# Shaping a minibinder for a DUF1934 protein

The target is a DUF1934 domain-containing protein from Bacillales. Its site consists of strands and adjoining loops, with both hydrophobic and acidic side chains.

Target sequence: MQEVRIKLTAKHLVEGNEEETIHDYTGRYVKKENAWYLTYREQMEGIGEVGTTLRLEEKSVTLVRQGQVSSRQQFEKGKSTHSVYRSPYGPFDMETHTNKLRIQVQDGMPRNVEIAYQLWMSGQYAGEHRLQIQINP

Starting minibinder, 93 residues: MSSEELKKFKEKAIELVEEGKFLSSLLLQIDTALKYGVGEELAEVIEEIVEEGLKRASKLKRRMFKAFRKALKEGDPKKAKRAAYFYVIMLYN

Folding the sequences together gives this model.
Amino acid sequence: MQEVRIKLTAKHLVEGNEEETIHDYTGRYVKKENAWYLTYREQMEGIGEVGTTLRLEEKSVTLVRQGQVSSRQQFEKGKSTHSVYRSPYGPFDMETHTNKLRIQVQDGMPRNVEIAYQLWMSGQYAGEHRLQIQINP
Amino acid sequence: MSSEELKKFKEKAIELVEEGKFLSSLLLQIDTALKYGVGEELAEVIEEIVEEGLKRASKLKRRMFKAFRKALKEGDPKKAKRAAYFYVIMLYN
């Protein structure tokens, strides 16, 4: 419904190596019932365009991707959640343990989302991750 | 695979590595290996590209190149593609 600007910073740390990526998107925002919905399109190297939806609730965030890869990943503070990441060469089981989840709202609209979590993919530890999403009208 | 096709493949794959587009380069190499099969000439060219990638890639991304090299020696480029998708998931999460 409303157009917004999104700055997504993804940082991860694995075995003492830290990598950070920063992406800028133009997306759409709408509030429905007890959740905020943010939709945008990601360009993933080698994969192409992926349609992405963030569902923001009081105590959880759900990240949905649809394209050459697809997933539904849920973040709940202090909990481990399970999901399946689908790719052209089969699924990866994902386990997400969320250490921090903070949604900052200004004027009834989410402006900053912070998620810190640990990730396992098909039983293999994939490091500590920090996702920061800044949203501006 | 003609000599001209091999030359163009190598040039494009190396260019991607030099631009830091490591996953794009690996997917091109994997797709080429799946399309033509891995003969001696293609294997030698791929090894050159992988060495260039190993020089430039971070420690984390080098694991992807090493997994590809191993899978290619085993004659299984599909396994290499699955490993590359692991890296995509990790970087975009």

All structures and binding effects here are computed rather than measured. Each candidate makes one swap in the binder and is compared with the working design, the best so far.

## Helix 5 and the target's loops

Binder K81, in helix 5, rests against target Y89. Is a colleague right to expect poorer binding from K81G?

Result: No, predicted binding is far stronger, and K81G is carried forward. Glycine hardly reaches target Y89, but binder I30 and R82 now pack against that ring and binder D31 hydrogen-bonds to it. Removing the lysine probably lets the tyrosine settle among these neighbors.

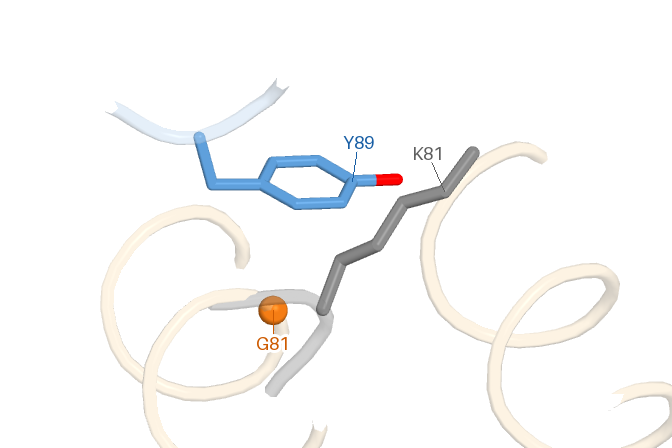
K81G beside target Y89, with the old side chain gray, the new one orange and target residues blue. Dashes in these pictures mark polar contacts in a single prediction; only those that persist from model to model count as bonds in the text.

Binder S24, in helix 2, hydrogen-bonds to target E45 through its backbone, and also to the backbone of target G46. Does S24T hold on as well?

Result: Yes, about as well in the prediction, so serine stays. Threonine, which also carries a hydroxyl, keeps these bonds and adds another to target E45 without evident benefit.

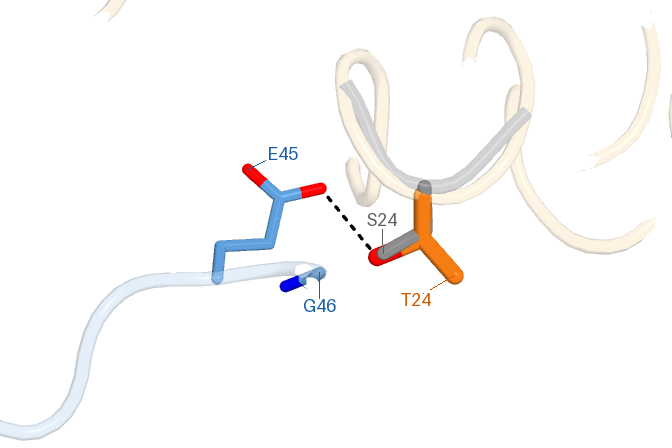
S24T with target E45 and G46.

Binder G20 lies in a loop, just grazing target E45. Would swapping in G20Y be an upgrade?

Result: No, a large predicted downgrade, so glycine stays. The candidate cannot be placed reliably on the target, leaving its contacts unknown. The loop may need glycine's flexibility or small size.

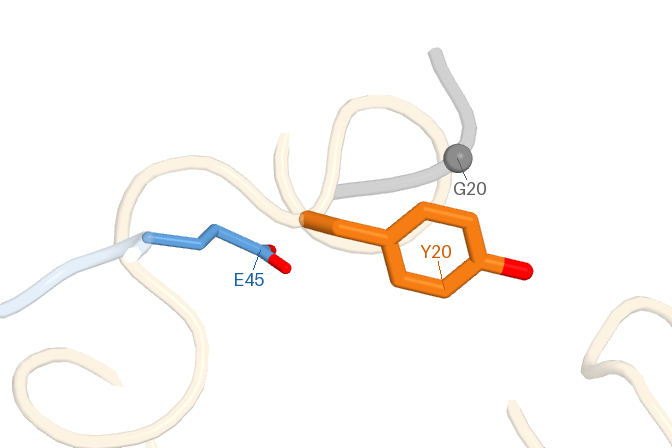
G20Y laid onto the working design's pose, near target E45.

Binder R82, in helix 5, touches target Y89 and F92 and hydrogen-bonds to the backbone of target P91. Would R82A bind more weakly or more strongly?

Result: More weakly, by prediction, so arginine stays. Alanine retains only the contact with target F92, probably being too short to reach along the loop.

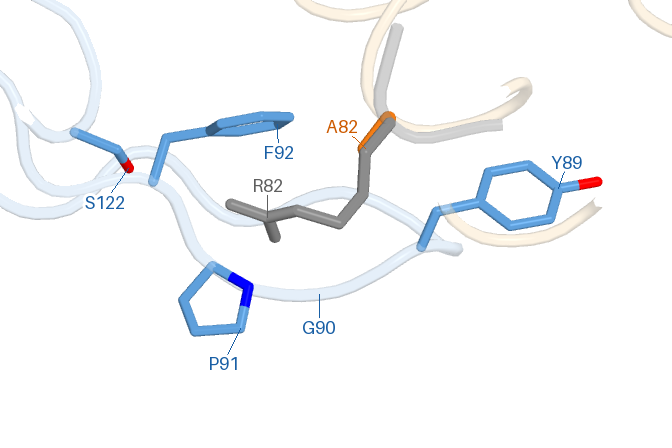
R82A with target Y89, G90, P91, F92 and S122.

Binder Y85, in helix 5, sits among target I47, V69, S87, P88, Y89 and F92. Does Y85M bind more poorly, as a colleague suspects?

Result: No, modelled binding is stronger, and Y85M joins the working design. Methionine lets go of target V69 and P88, while binder L27 gains target I47 and Y89, and binder S24 packs against target E45. A flexible hydrophobic chain may fit better here and let helix 2 draw closer.

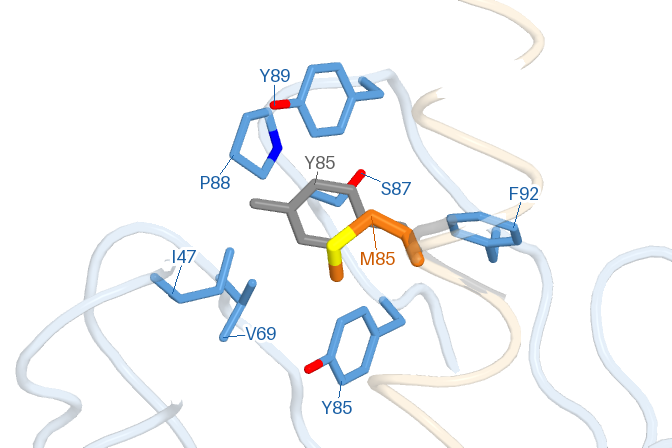
Y85M among target I47, V69, Y85, S87, P88, Y89 and F92.

## Helix 2 beside target Y89 and E45

Binder I30, in helix 2, leans on target Y89. Does I30A still hold on as well?

Result: Yes, and it is predicted to do better, so I30A is kept. Alanine scarcely meets target Y89. Binder R82 gains a hydrogen bond to the target's G90 backbone, and binder M85 and Y92 pack against target V69 and E45 respectively, though binder M90 loses target H129. The extra room plausibly helps the target's loop settle.

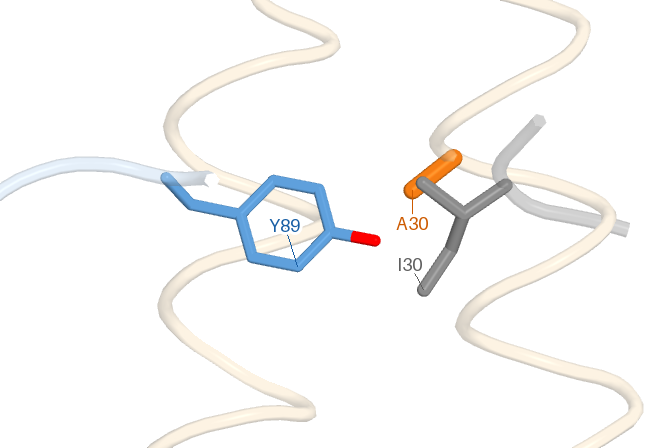
I30A beside target Y89.

Binder S24 hydrogen-bonds to target E45 and G46. Suppose someone swaps in S24K: is that an upgrade?

Result: No, the prediction is a wash, and serine stays. Lysine trades the bond to target G46 for packing and keeps its backbone bond to target E45, which may matter more.

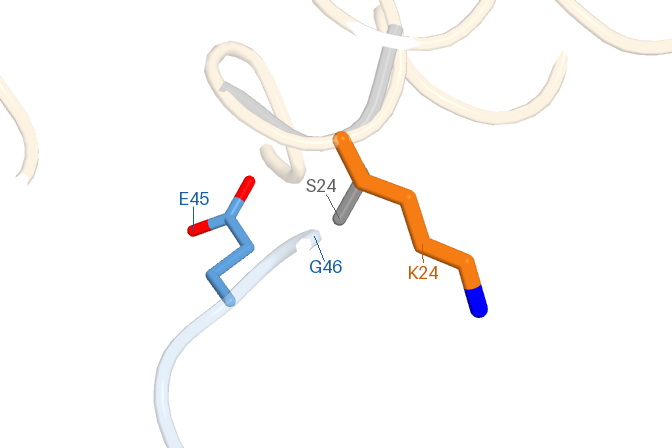
S24K with target E45 and G46.

## Along helix 5

Binder G81 makes only glancing contact with target Y89. Would G81M bind more weakly or more strongly?

Result: Far more weakly, by prediction, so glycine stays. Methionine touches target Y89, but binder D31 and L34 lose their contacts with it, and binder R82 loses its bond to target G90. Like lysine, it seems to occupy space the tyrosine needs.

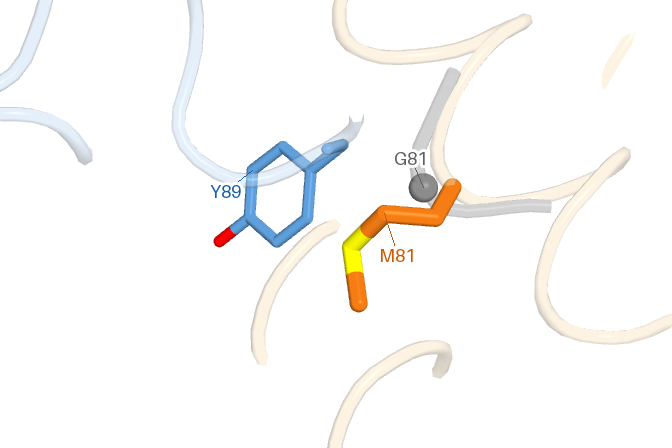
G81M beside target Y89.

Binder M85 contacts target I47, V69, Y85, S87, Y89 and F92. A colleague thinks M85F binds more poorly; is that so?

Result: Yes, the prediction agrees, and methionine stays. Phenylalanine keeps those partners and adds target P88, while binder Y92 loses its packing against target E45. Both aromatic residues trail methionine, suggesting that a rigid ring fits less comfortably.

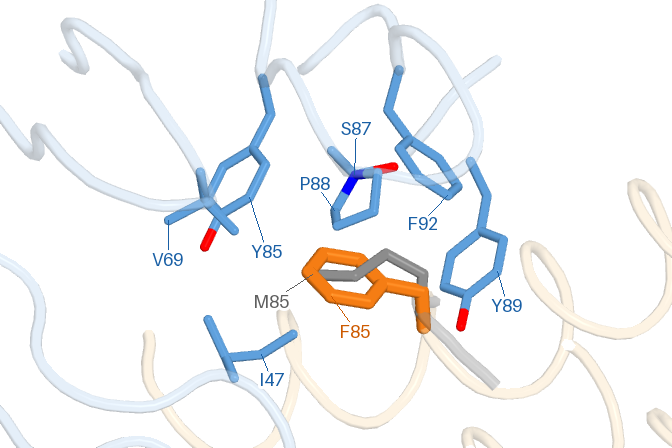
M85F among target I47, V69, Y85, S87, P88, Y89 and F92.

Binder F86 lies against target M121, Q124 and A126. Does F86Y hold on as well?

Result: Yes, computed binding is similar, and the swap is set aside. Tyrosine keeps the same partners, so the ring probably does the work with or without a hydroxyl.

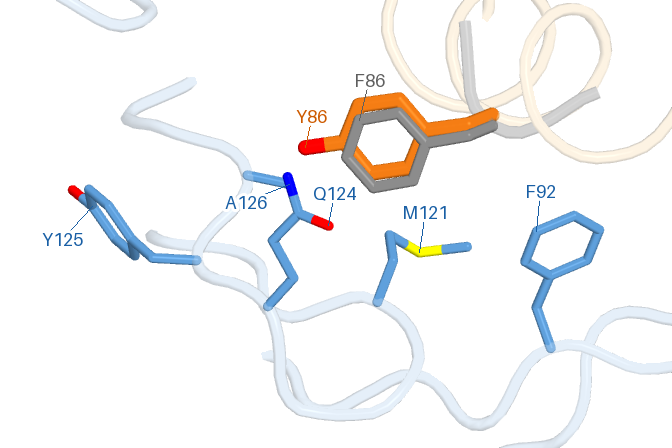
F86Y with target F92, M121, Q124, Y125 and A126.

Binder L91 touches target E19 and makes a backbone hydrogen bond to target H12. Would L91S be an upgrade?

Result: No, a predicted wash, so leucine stays. Serine only brushes target H12, and binder K59 and Y92 lose packing against target N17 and E45 respectively. These contacts appear dispensable.

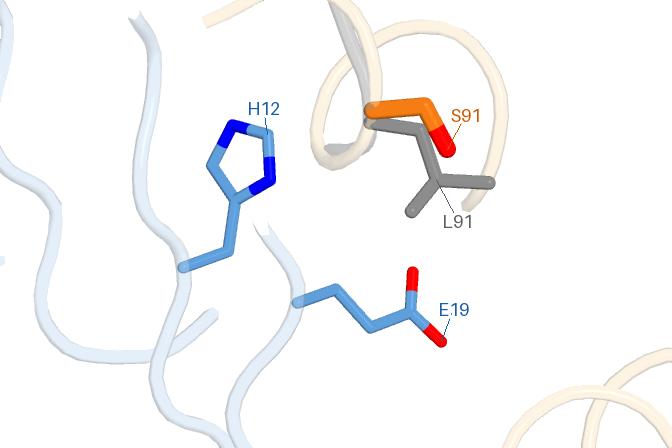
L91S with target H12 and E19.

Binder R82 hydrogen-bonds to the backbone of target Y89, G90 and P91 and rests on target Y89 and F92. Would R82Y bind more weakly or more strongly?

Result: Probably neither; the predictions are roughly equal, and arginine stays. Tyrosine lies along target Y89 through F92 and hydrogen-bonds to target P91 and S122. Its broad packing may make up for the lost bonds, as alanine could not.

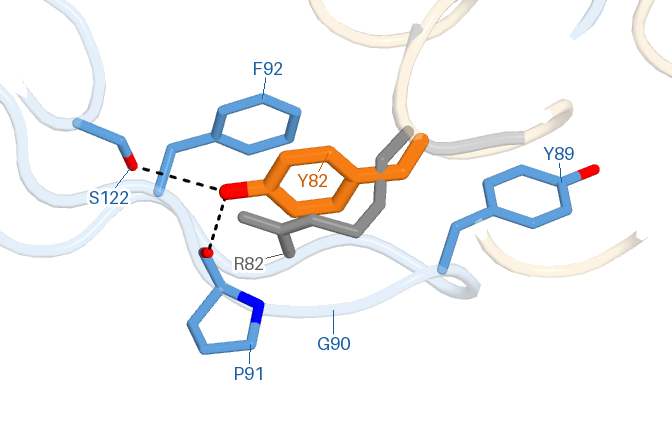
R82Y with target Y89, G90, P91, F92 and S122.

## Helix 2 and the loop before it

Binder L23, in helix 2, meets target E45 through packing and a backbone hydrogen bond. Is a colleague right that L23Y binds more poorly?

Result: No, predicted binding is comparable, and leucine stays. Tyrosine preserves both interactions. Gains elsewhere, including a salt bridge from binder K61 to target E19, bring no clear advantage.

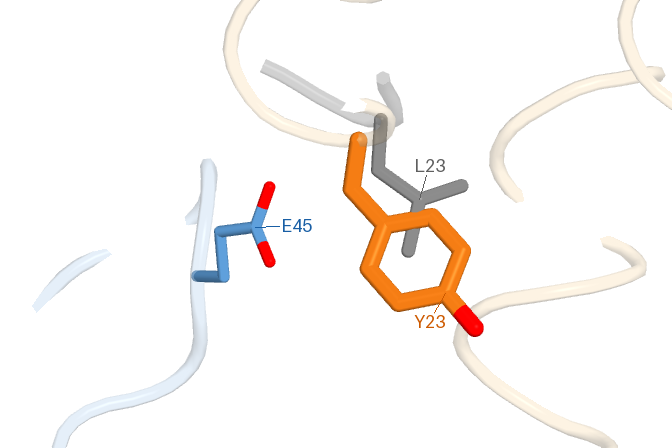
L23Y beside target E45.

With that same binder leucine against target E45 as the reference, does L23F hold on as well?

Result: Yes, about as well in the model, so nothing changes. Phenylalanine keeps the packing and backbone bond, suggesting that several large side chains can serve here.

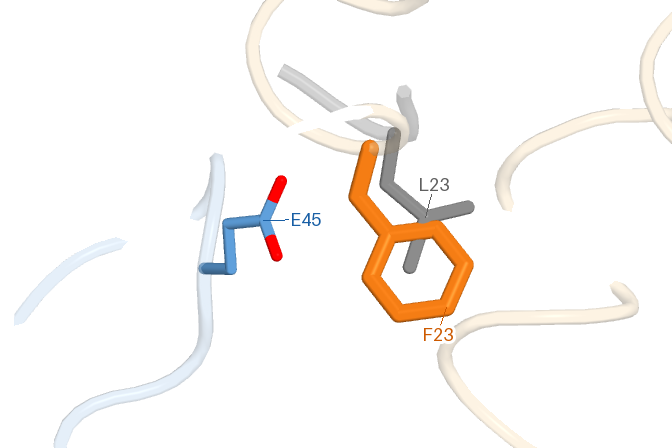
L23F beside target E45.

Binder K21, in the loop, hardly reaches target E45. Suppose someone swaps in K21A: would binding improve?

Result: No, the prediction is level, and lysine stays. Alanine is also marginal to target E45, so the positive charge probably contributes little.

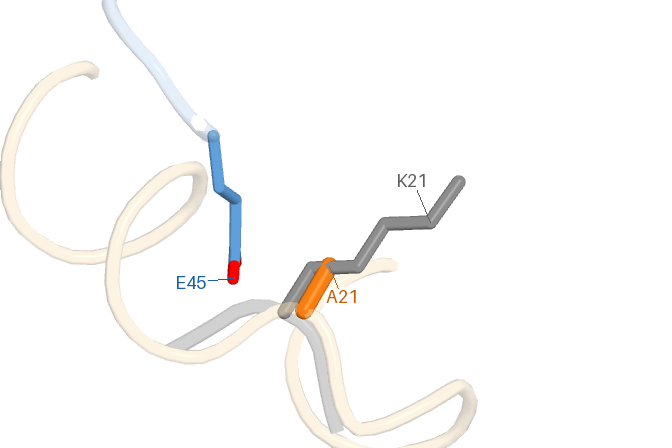
K21A near target E45.

Would K21S, replacing that lysine at the fringe of target E45, weaken or strengthen binding?

Result: Probably neither, by computation, and lysine stays. Serine likewise only skims target E45. Binder L60 and M90 lose target V14 and A126 respectively, at no apparent cost.

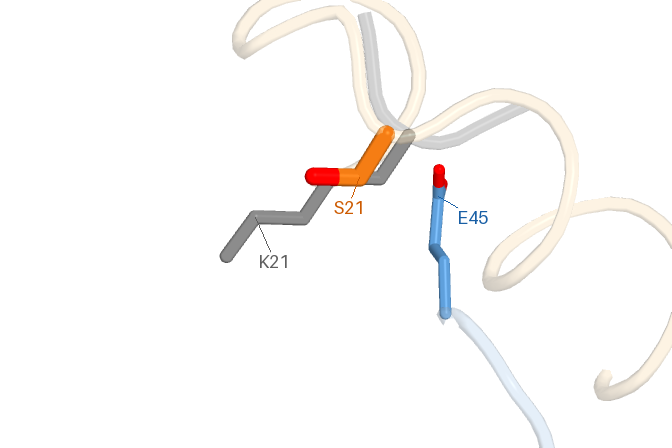
K21S near target E45.

Binder S24 still hydrogen-bonds to target E45 and G46. Does S24A bind more poorly, as a colleague believes?

Result: No, modelled binding is comparable, and serine stays. Alanine loses the bond to target G46 but keeps the packing and backbone bond with target E45. Every residue tried here makes that backbone bond, which may explain the tolerance.

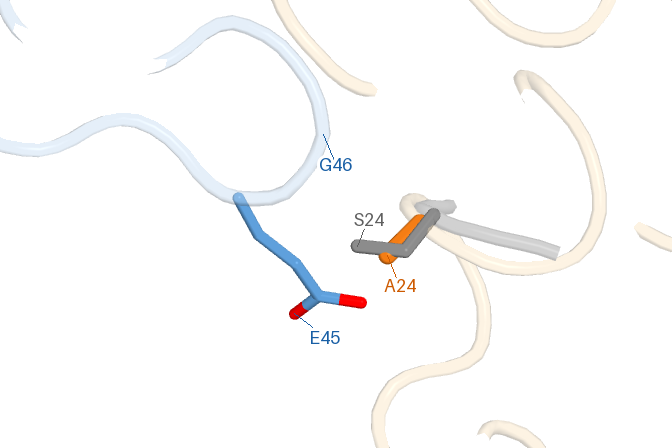
S24A with target E45 and G46.

Binder F22, in helix 2, offers target E45 a backbone hydrogen bond. Does F22H hold on as well?

Result: Yes, it is expected to, and phenylalanine stays. Histidine keeps the bond, presumably because the side chain plays no part in it.

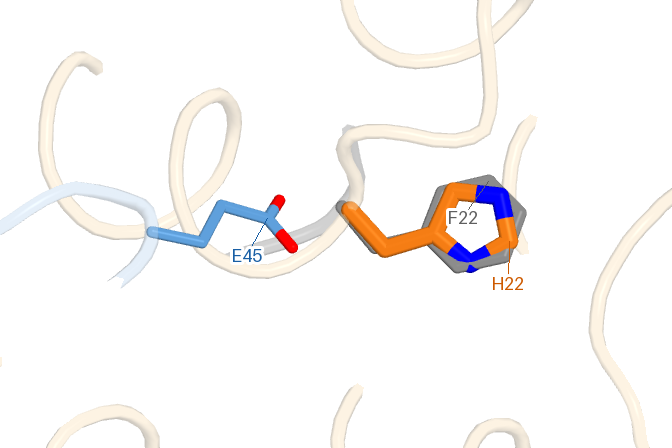
F22H beside target E45.

Binder L34, farther along helix 2, flanks target Y89. Would swapping in L34M be an upgrade?

Result: No, a predicted wash, so leucine stays. Methionine also touches target Y89, while binder R82 gives up target Y89 and G90 and bonds to target S122. Either hydrophobic chain seems adequate.

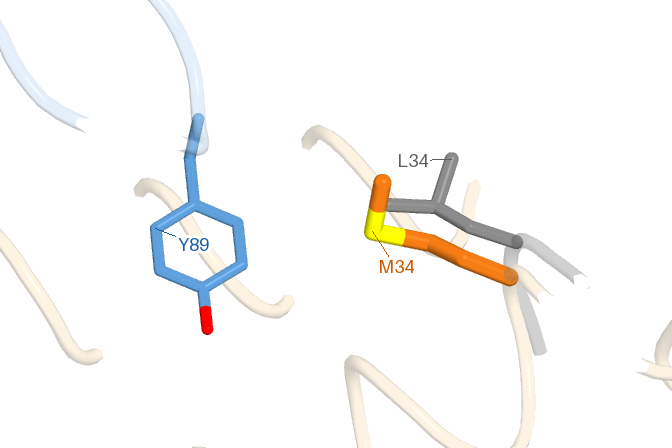
L34M beside target Y89.

## The whole interface

The best design combines K81G, Y85M and I30A. It is predicted to bind far better than the start, with a confidently modelled interface.

Final sequence: MSSEELKKFKEKAIELVEEGKFLSSLLLQADTALKYGVGEELAEVIEEIVEEGLKRASKLKRRMFKAFRKALKEGDPKKAGRAAMFYVIMLYN

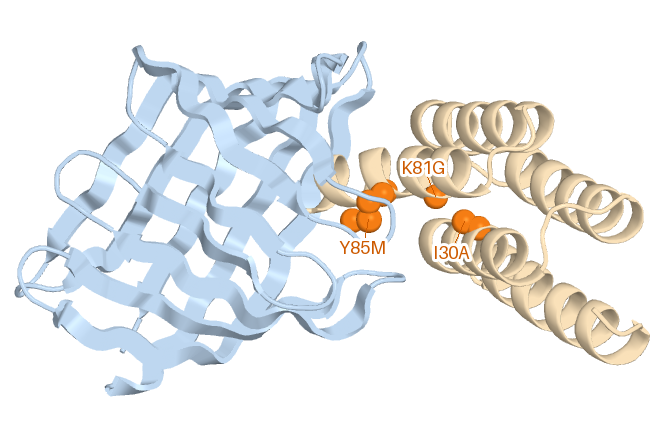
The final complex, with the target pale blue, the binder pale orange and the swaps I30A, K81G and Y85M as orange spheres.

Above all, the predictions favor room for target Y89: glycine at binder position 81 and alanine at 30, with binder D31 and a hydrophobic residue at 34 meeting the ring. At binder position 85, they prefer flexible methionine against target I47 and F92. Binder position 82 suits a long side chain that can pack and hydrogen-bond along the target's loop, such as arginine or tyrosine.

Binder positions 22 to 24 hold target E45 through their backbone and tolerate every swap tried, as do positions 21, 86 and 91. In the binder, the predictions argue against long side chains at 81, aromatic rings at 85, alanine at 82 and, with the structural reason uncertain, tyrosine in place of G20.